Researcher: The target is GspG, the major pseudopilin of the type II secretion system in Gammaproteobacteria. Its site combines a helical face with neighbouring loops, and the binder is a nanobody.

Target sequence: LASLVVPNLLGSKEKADRQKAISDIVALENALDMYRLDNGRYPTTEQGLEALIQQPANMADSRNYRTGGYIKRLPKDPWGNDYQYLSPGE

Starting nanobody: QVQLQESGGGLEQAGDSLRLSCAASGLTVSDYAMGWFRQAPGKEREFVAYIGPGDGSTYYTNSVKGRFTISRDNAKNTVYLQMNSLKPEDTAVYYCARDRRPSRGIIHPADTYWGQGTQVTVSS

How do the two meet?

Modeller: Every structure and outcome here is a model's prediction rather than an experimental finding. Numbering runs sequentially along each chain, without an antibody scheme.

Most contacts come from the binder's CDR3 loop. Its I106 rests on a hydrophobic patch of target I25, L28, L32 and L49, while its G105 and I107 form backbone hydrogen bonds with target L86 and Q84. Binder H108 hydrogen-bonds to target D77, and binder R101 and R104 form salt bridges with target E29 and D33. CDR2 lies against target L86, and framework residue F47 against target Q84.

Researcher: What does H108→L do in CDR3?

Modeller: The predicted effect is negative. The histidine sits among target I25, D77, W79 and Y83 and hydrogen-bonds to D77, whereas the leucine variant cannot be placed reliably. Leucine has no polar side-chain atoms, so losing that bond is a plausible cause.

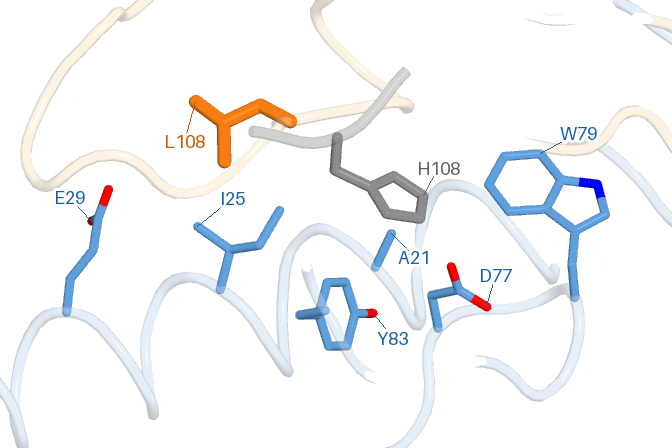
H108→L near target I25, D77, W79 and Y83, with the old side chain gray, the new one orange and target residues blue. Dashes in these pictures mark polar contacts in a single prediction; only those that persist from model to model count as bonds in the text.

Researcher: And G105→N, in the same loop?

Modeller: The modelled interface deteriorates against the starting design. Glycine pairs its backbone with that of target L86, and with asparagine no dependable binding arrangement emerges. A side chain here may interfere with that close approach.

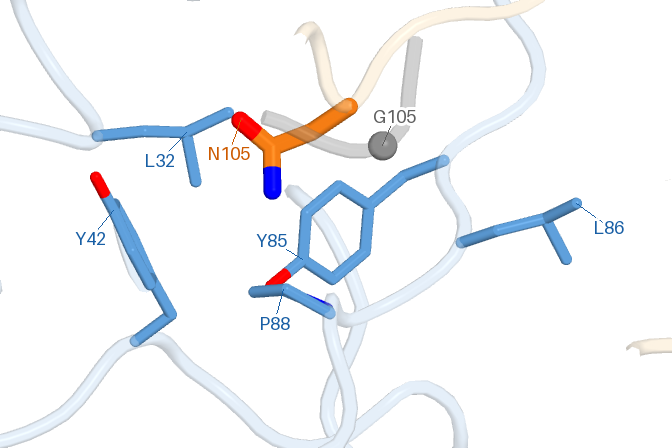
G105→N beside target Y85, L86 and P88.

Researcher: What about R100→Q + H108→L, both in CDR3?

Modeller: This step has a negative predicted effect. Glutamine removes a positive charge close to target R18, which should ease repulsion, but the binder's placement becomes uncertain. Since H108→L is unfavourable alone, the pair says little about R100→Q itself.

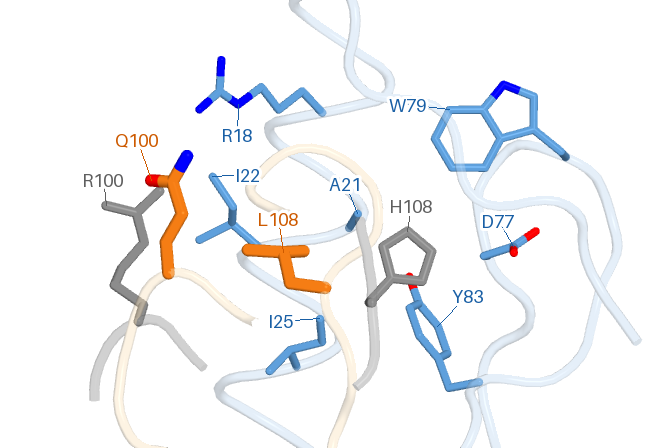
R100→Q + H108→L with target R18, I25, D77 and W79.

Researcher: How does G105→S fare?

Modeller: Its predicted effect is negative. The backbone bond to target L86 can no longer be assessed, because the complex is not confidently modelled. Serine is small, so glycine's backbone freedom may matter as much as its size.

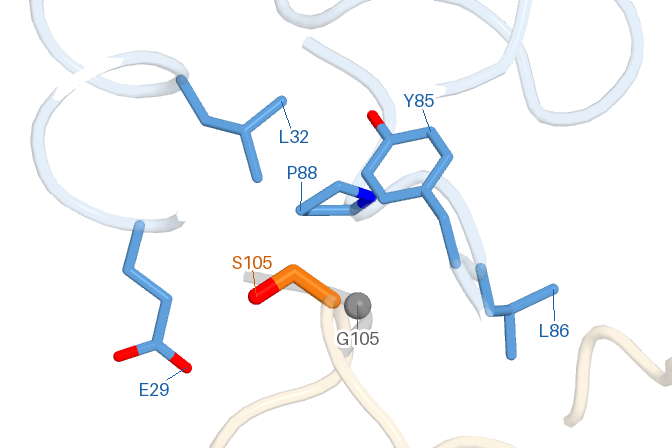
G105→S near target Y85, L86 and P88.

Researcher: What happens one residue along, with I106→P?

Modeller: The modelled interface deteriorates. Isoleucine covers target I25, L28, L32 and L49, while the proline variant finds no convincing position. Proline reaches less far and constrains the backbone, and either could spoil the fit to this hydrophobic patch.

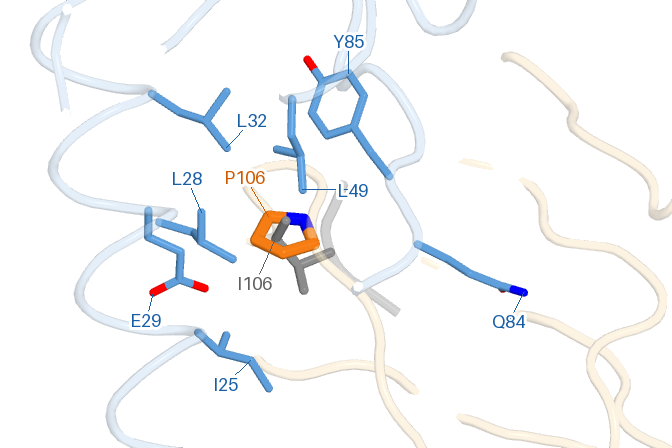
I106→P facing target I25, L28, L32 and L49.

Researcher: And G105→V + H108→N together?

Modeller: The predicted effect is negative, so the starting design remains the running best. The original residues hydrogen-bond to target L86 and D77, and the variant has no trustworthy placement. Valine restricts the backbone and asparagine lacks histidine's ring, but their effects cannot be separated.

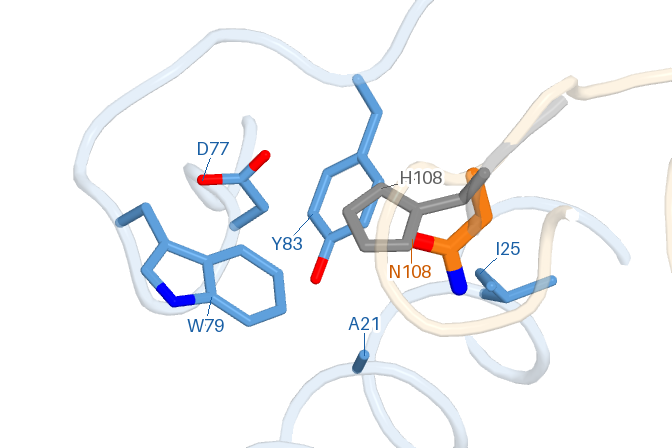
H108→N among target I25, D77, W79 and Y83.

Researcher: What does S103→G do in CDR3?

Modeller: The modelled interface improves, making this the running best. Serine only brushes target P88, and glycine lightly touches both P88 and Y42. Elsewhere, binder Y59 gains packing against target Q84. Such faint local contacts explain little, though glycine may let the loop settle more comfortably.

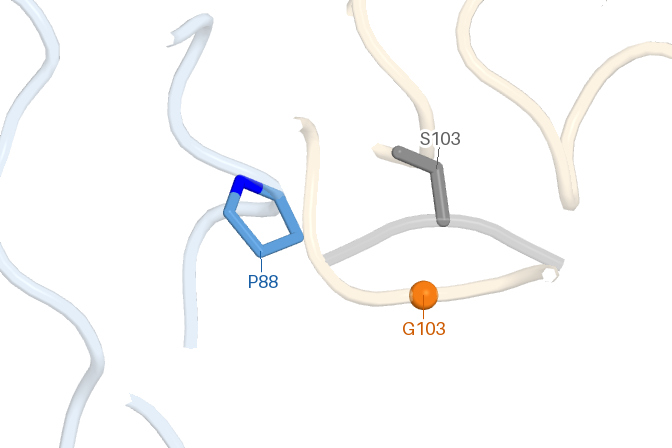
S103→G beside target P88.

Researcher: On that background, what about T58→V + G105→F?

Modeller: Together their predicted effect is negative. Binder T58 in CDR2 only grazes target L86, whose backbone pairs with binder G105. After both changes the complex is too uncertain to read. The bulky phenylalanine is a reasonable suspect given the earlier glycine replacements, but it is not isolated here.

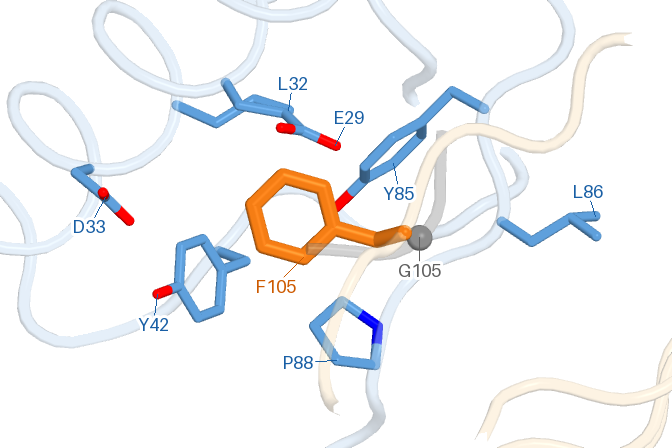
G105→F with target L32, Y42, Y85, L86 and P88.

Researcher: How about Y50→I + A110→E, spanning CDR2 and CDR3?

Modeller: The modelled interface deteriorates sharply. Beforehand, the tyrosine lies against target L86 and the alanine's backbone hydrogen-bonds to target R18. Afterwards there is no reliable placement. Glutamate might be expected to suit a nearby arginine, so the contacts do not explain this result.

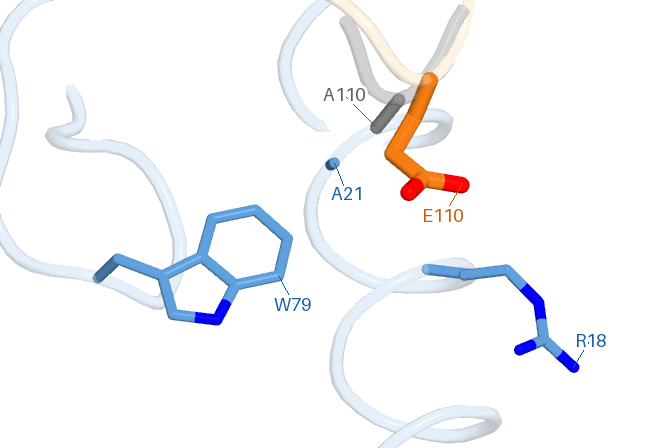
A110→E near target R18, A21 and W79.

Researcher: And Y50→I alone?

Modeller: The predicted effect is about neutral, and the change is not kept. Isoleucine packs against target L86 as tyrosine does, although binder Y59 loses its packing with target Q84. The aromatic ring seems dispensable, which points to A110→E, alone or in combination, as the trouble in the previous step.

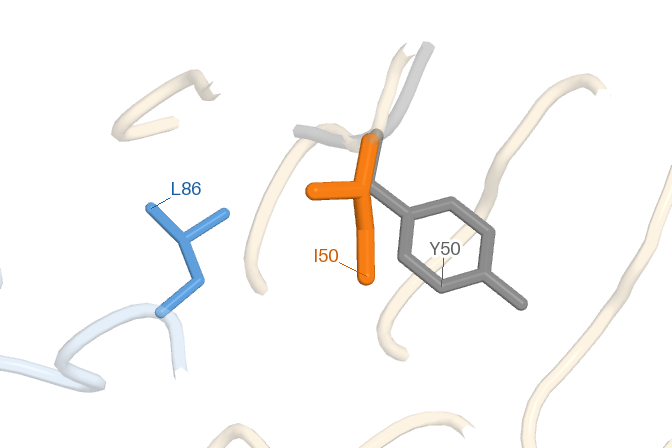
Y50→I beside target L86.

Researcher: What comes of G105→P + I106→V?

Modeller: A strongly negative predicted effect. The backbone pairing with target L86 and the isoleucine's hydrophobic packing give way to an unresolved binding arrangement. Proline has no backbone amide hydrogen to donate, and valine is shorter than isoleucine, so both could contribute.

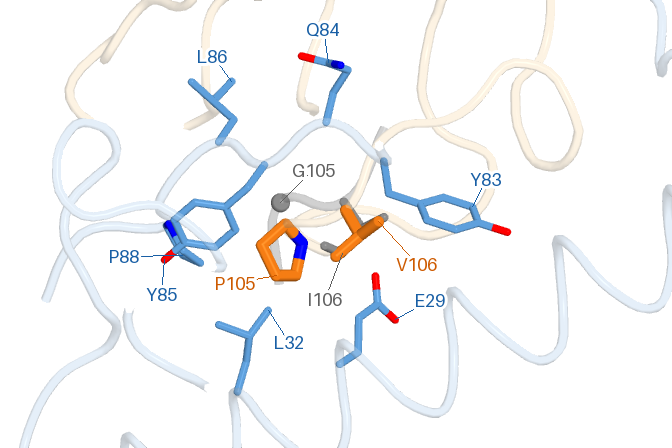
G105→P + I106→V with target L32, Y85, L86 and P88.

Researcher: What about Y59→L + D99→N, in CDR2 and CDR3 respectively?

Modeller: The modelled interface improves greatly, and both changes join S103→G in the running best. Leucine keeps the tyrosine's contacts with target Q84 and L86, though binder Y50 stops packing on L86. The aspartate sits near the similarly charged target E29, whereas asparagine makes no persistent target contact. Relief of repulsion is a plausible contribution, as is a better fit for leucine, but neither change can take sole credit.

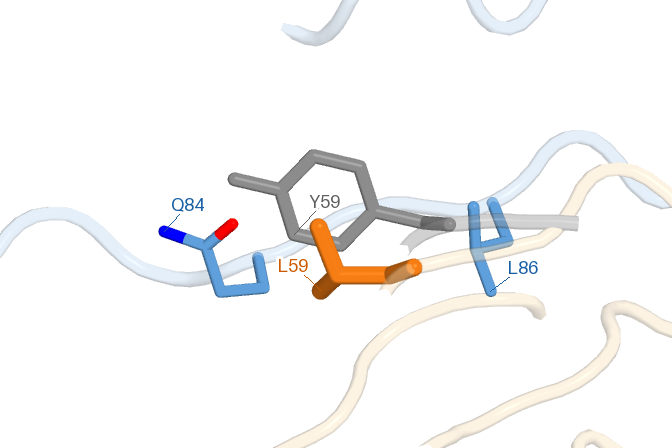
Y59→L against target Q84 and L86.

Researcher: From there, what does G54→N + A110→L do?

Modeller: The predicted effect is positive, and the running best takes both. In CDR2, glycine barely reaches target P88, while asparagine hydrogen-bonds to its backbone and packs against target E90. In CDR3, alanine by now only skims target A21 and I22, while leucine rests on target R18 and W79. Binder H108 loses its own packing with W79. Leucine probably suits the tryptophan ring and the arginine's hydrocarbon stem, but the gain belongs to the pair.

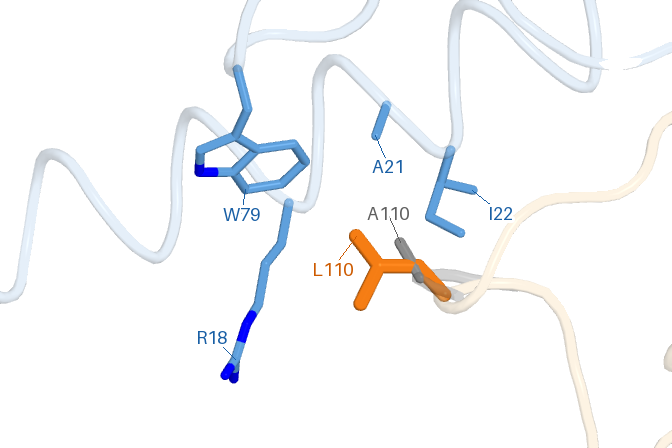
A110→L with target R18, A21, I22 and W79.

Researcher: And D55→G + I107→P?

Modeller: The modelled interface deteriorates severely. Binder D55 in CDR2 is only in glancing contact with target G89 and E90, but binder I107 pairs with the backbone of target Q84 and leans on L86. The variant cannot be positioned with confidence. Proline probably disrupts the backbone pairing, although the glycine may contribute too.

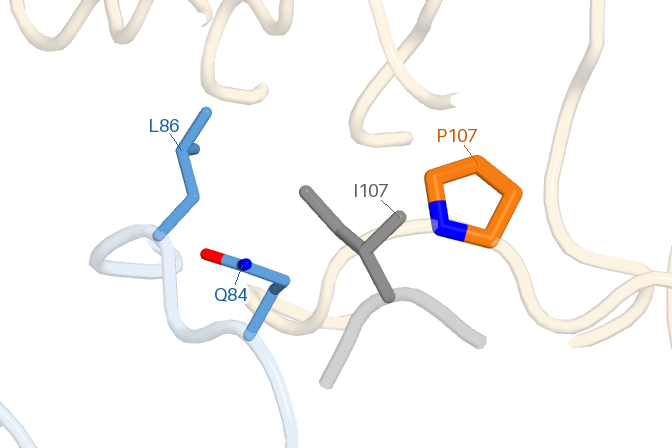
I107→P near target Q84 and L86, with the variant laid onto the earlier design's pose.

Researcher: What about D55→E?

Modeller: Here the predicted effect is negative. The aspartate's faint contacts with target G89 and E90 disappear, and glutamate finds no steady partner. Binder I107 gains packing with target Q84, but binder N54 loses it with target E90. The charge is unchanged, so the extra length may be unsettling this part of CDR2.

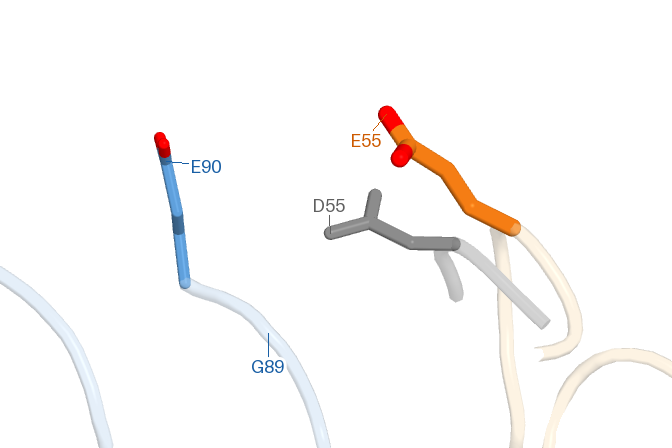
D55→E beside target G89 and E90.

Researcher: How does G52→K, also in CDR2, turn out?

Modeller: The modelled interface deteriorates markedly. Glycine scarcely meets target L86 and S87, whereas lysine packs on L86 and hydrogen-bonds to the S87 backbone, and binder Y50 returns to L86. However, binder P53 loses its packing on target P88, and binder N54 loses both its bond to P88 and its contact with target E90. Accommodating lysine seems to displace its neighbours, at a cost its own contacts do not repay.

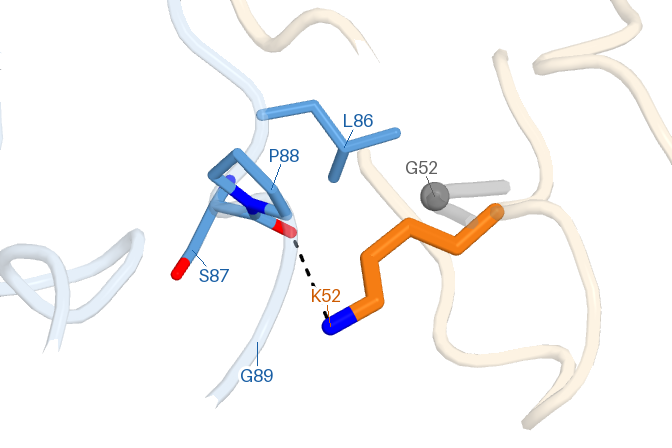
G52→K with target L86, S87, P88 and G89.

Researcher: What does G105→V + I106→F do?

Modeller: Its predicted effect is strongly negative. Valine packs against target Y85 and P88, but the backbone bond to L86 is gone. Phenylalanine retains the isoleucine's partners and adds target E29, Q84 and Y85. Binder Y50 and H108 also gain packing, while binder N54 loses its hold on target P88 and E90, and binder I107 stops packing on target L86. The added bulk may shift the binder along the target's loop, so broader contact need not mean a better fit.

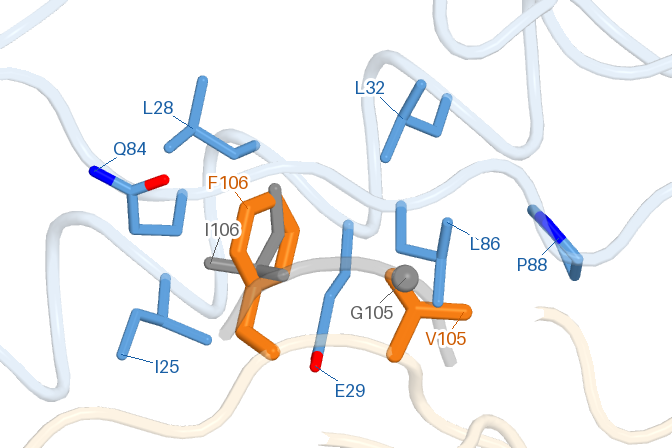
G105→V + I106→F among target I25, L28, L32, L86 and P88.

Researcher: And L59→Q in CDR2?

Modeller: The modelled interface deteriorates substantially. In the running best, leucine lightly touches target T45, Q84, Y85 and L86. Glutamine packs on L86, as does binder Y50, and binder H108 gains packing with target D77. Yet binder N54 and I107 lose packing with target E90 and L86 respectively. A polar amide may suit this spot less well than leucine, though the contacts do not fully explain so large a drop.

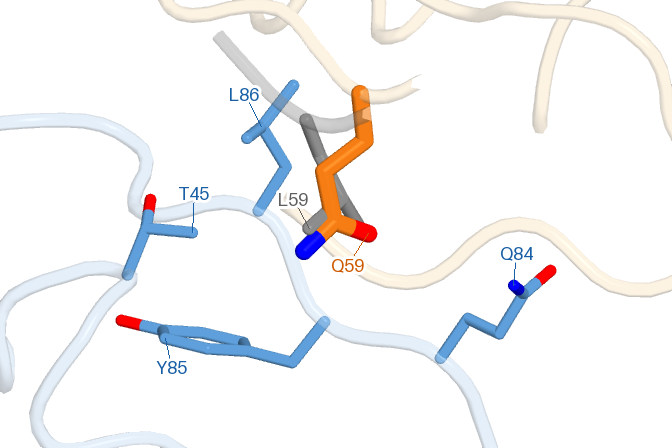
L59→Q near target T45, Q84, Y85 and L86.

Researcher: Which design comes out best overall?

Modeller: The one carrying G54→N + Y59→L + D99→N + S103→G + A110→L. Its interface is confidently modelled and greatly improved over the start.

Its sequence: QVQLQESGGGLEQAGDSLRLSCAASGLTVSDYAMGWFRQAPGKEREFVAYIGPNDGSTLYTNSVKGRFTISRDNAKNTVYLQMNSLKPEDTAVYYCARNRRPGRGIIHPLDTYWGQGTQVTVSS

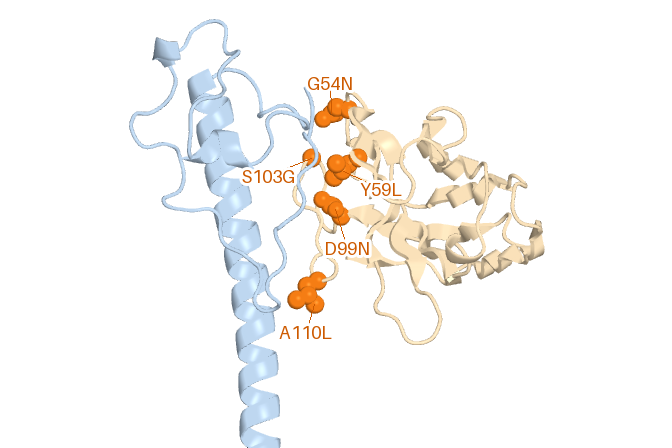
The whole final complex, with the target pale blue, the binder pale orange and side chains that differ from the start as orange spheres.

Researcher: So what does this target want from a binder?

Modeller: The predictions favour a CDR3 that pairs its backbone with target Q84 and L86, through isoleucine at binder position 107 and glycine at 105. Between them, binder I106 covers the hydrophobic patch of target I25, L28, L32, L49 and Y83. Binder H108 supplies a ring for packing and a hydrogen bond to target D77, while binder R101 and R104 meet the acidic target E29 and D33.

Around that core, they favour glycine at binder position 103 and room at 52 for CDR2 to lie against target P88. Binder L59 with neutral N99 is favoured as a pair, as is hydrogen-bonding N54 with hydrophobic L110. Binder position 50 accepts tyrosine or isoleucine.

They disfavour replacing binder G105, putting proline anywhere from 105 to 107, and using leucine at 108, lysine at 52, glutamine at 59, or glutamate at 55 and probably 110. Extra bulk fares poorly when its new contacts come at the expense of hydrogen bonds to the target's backbone.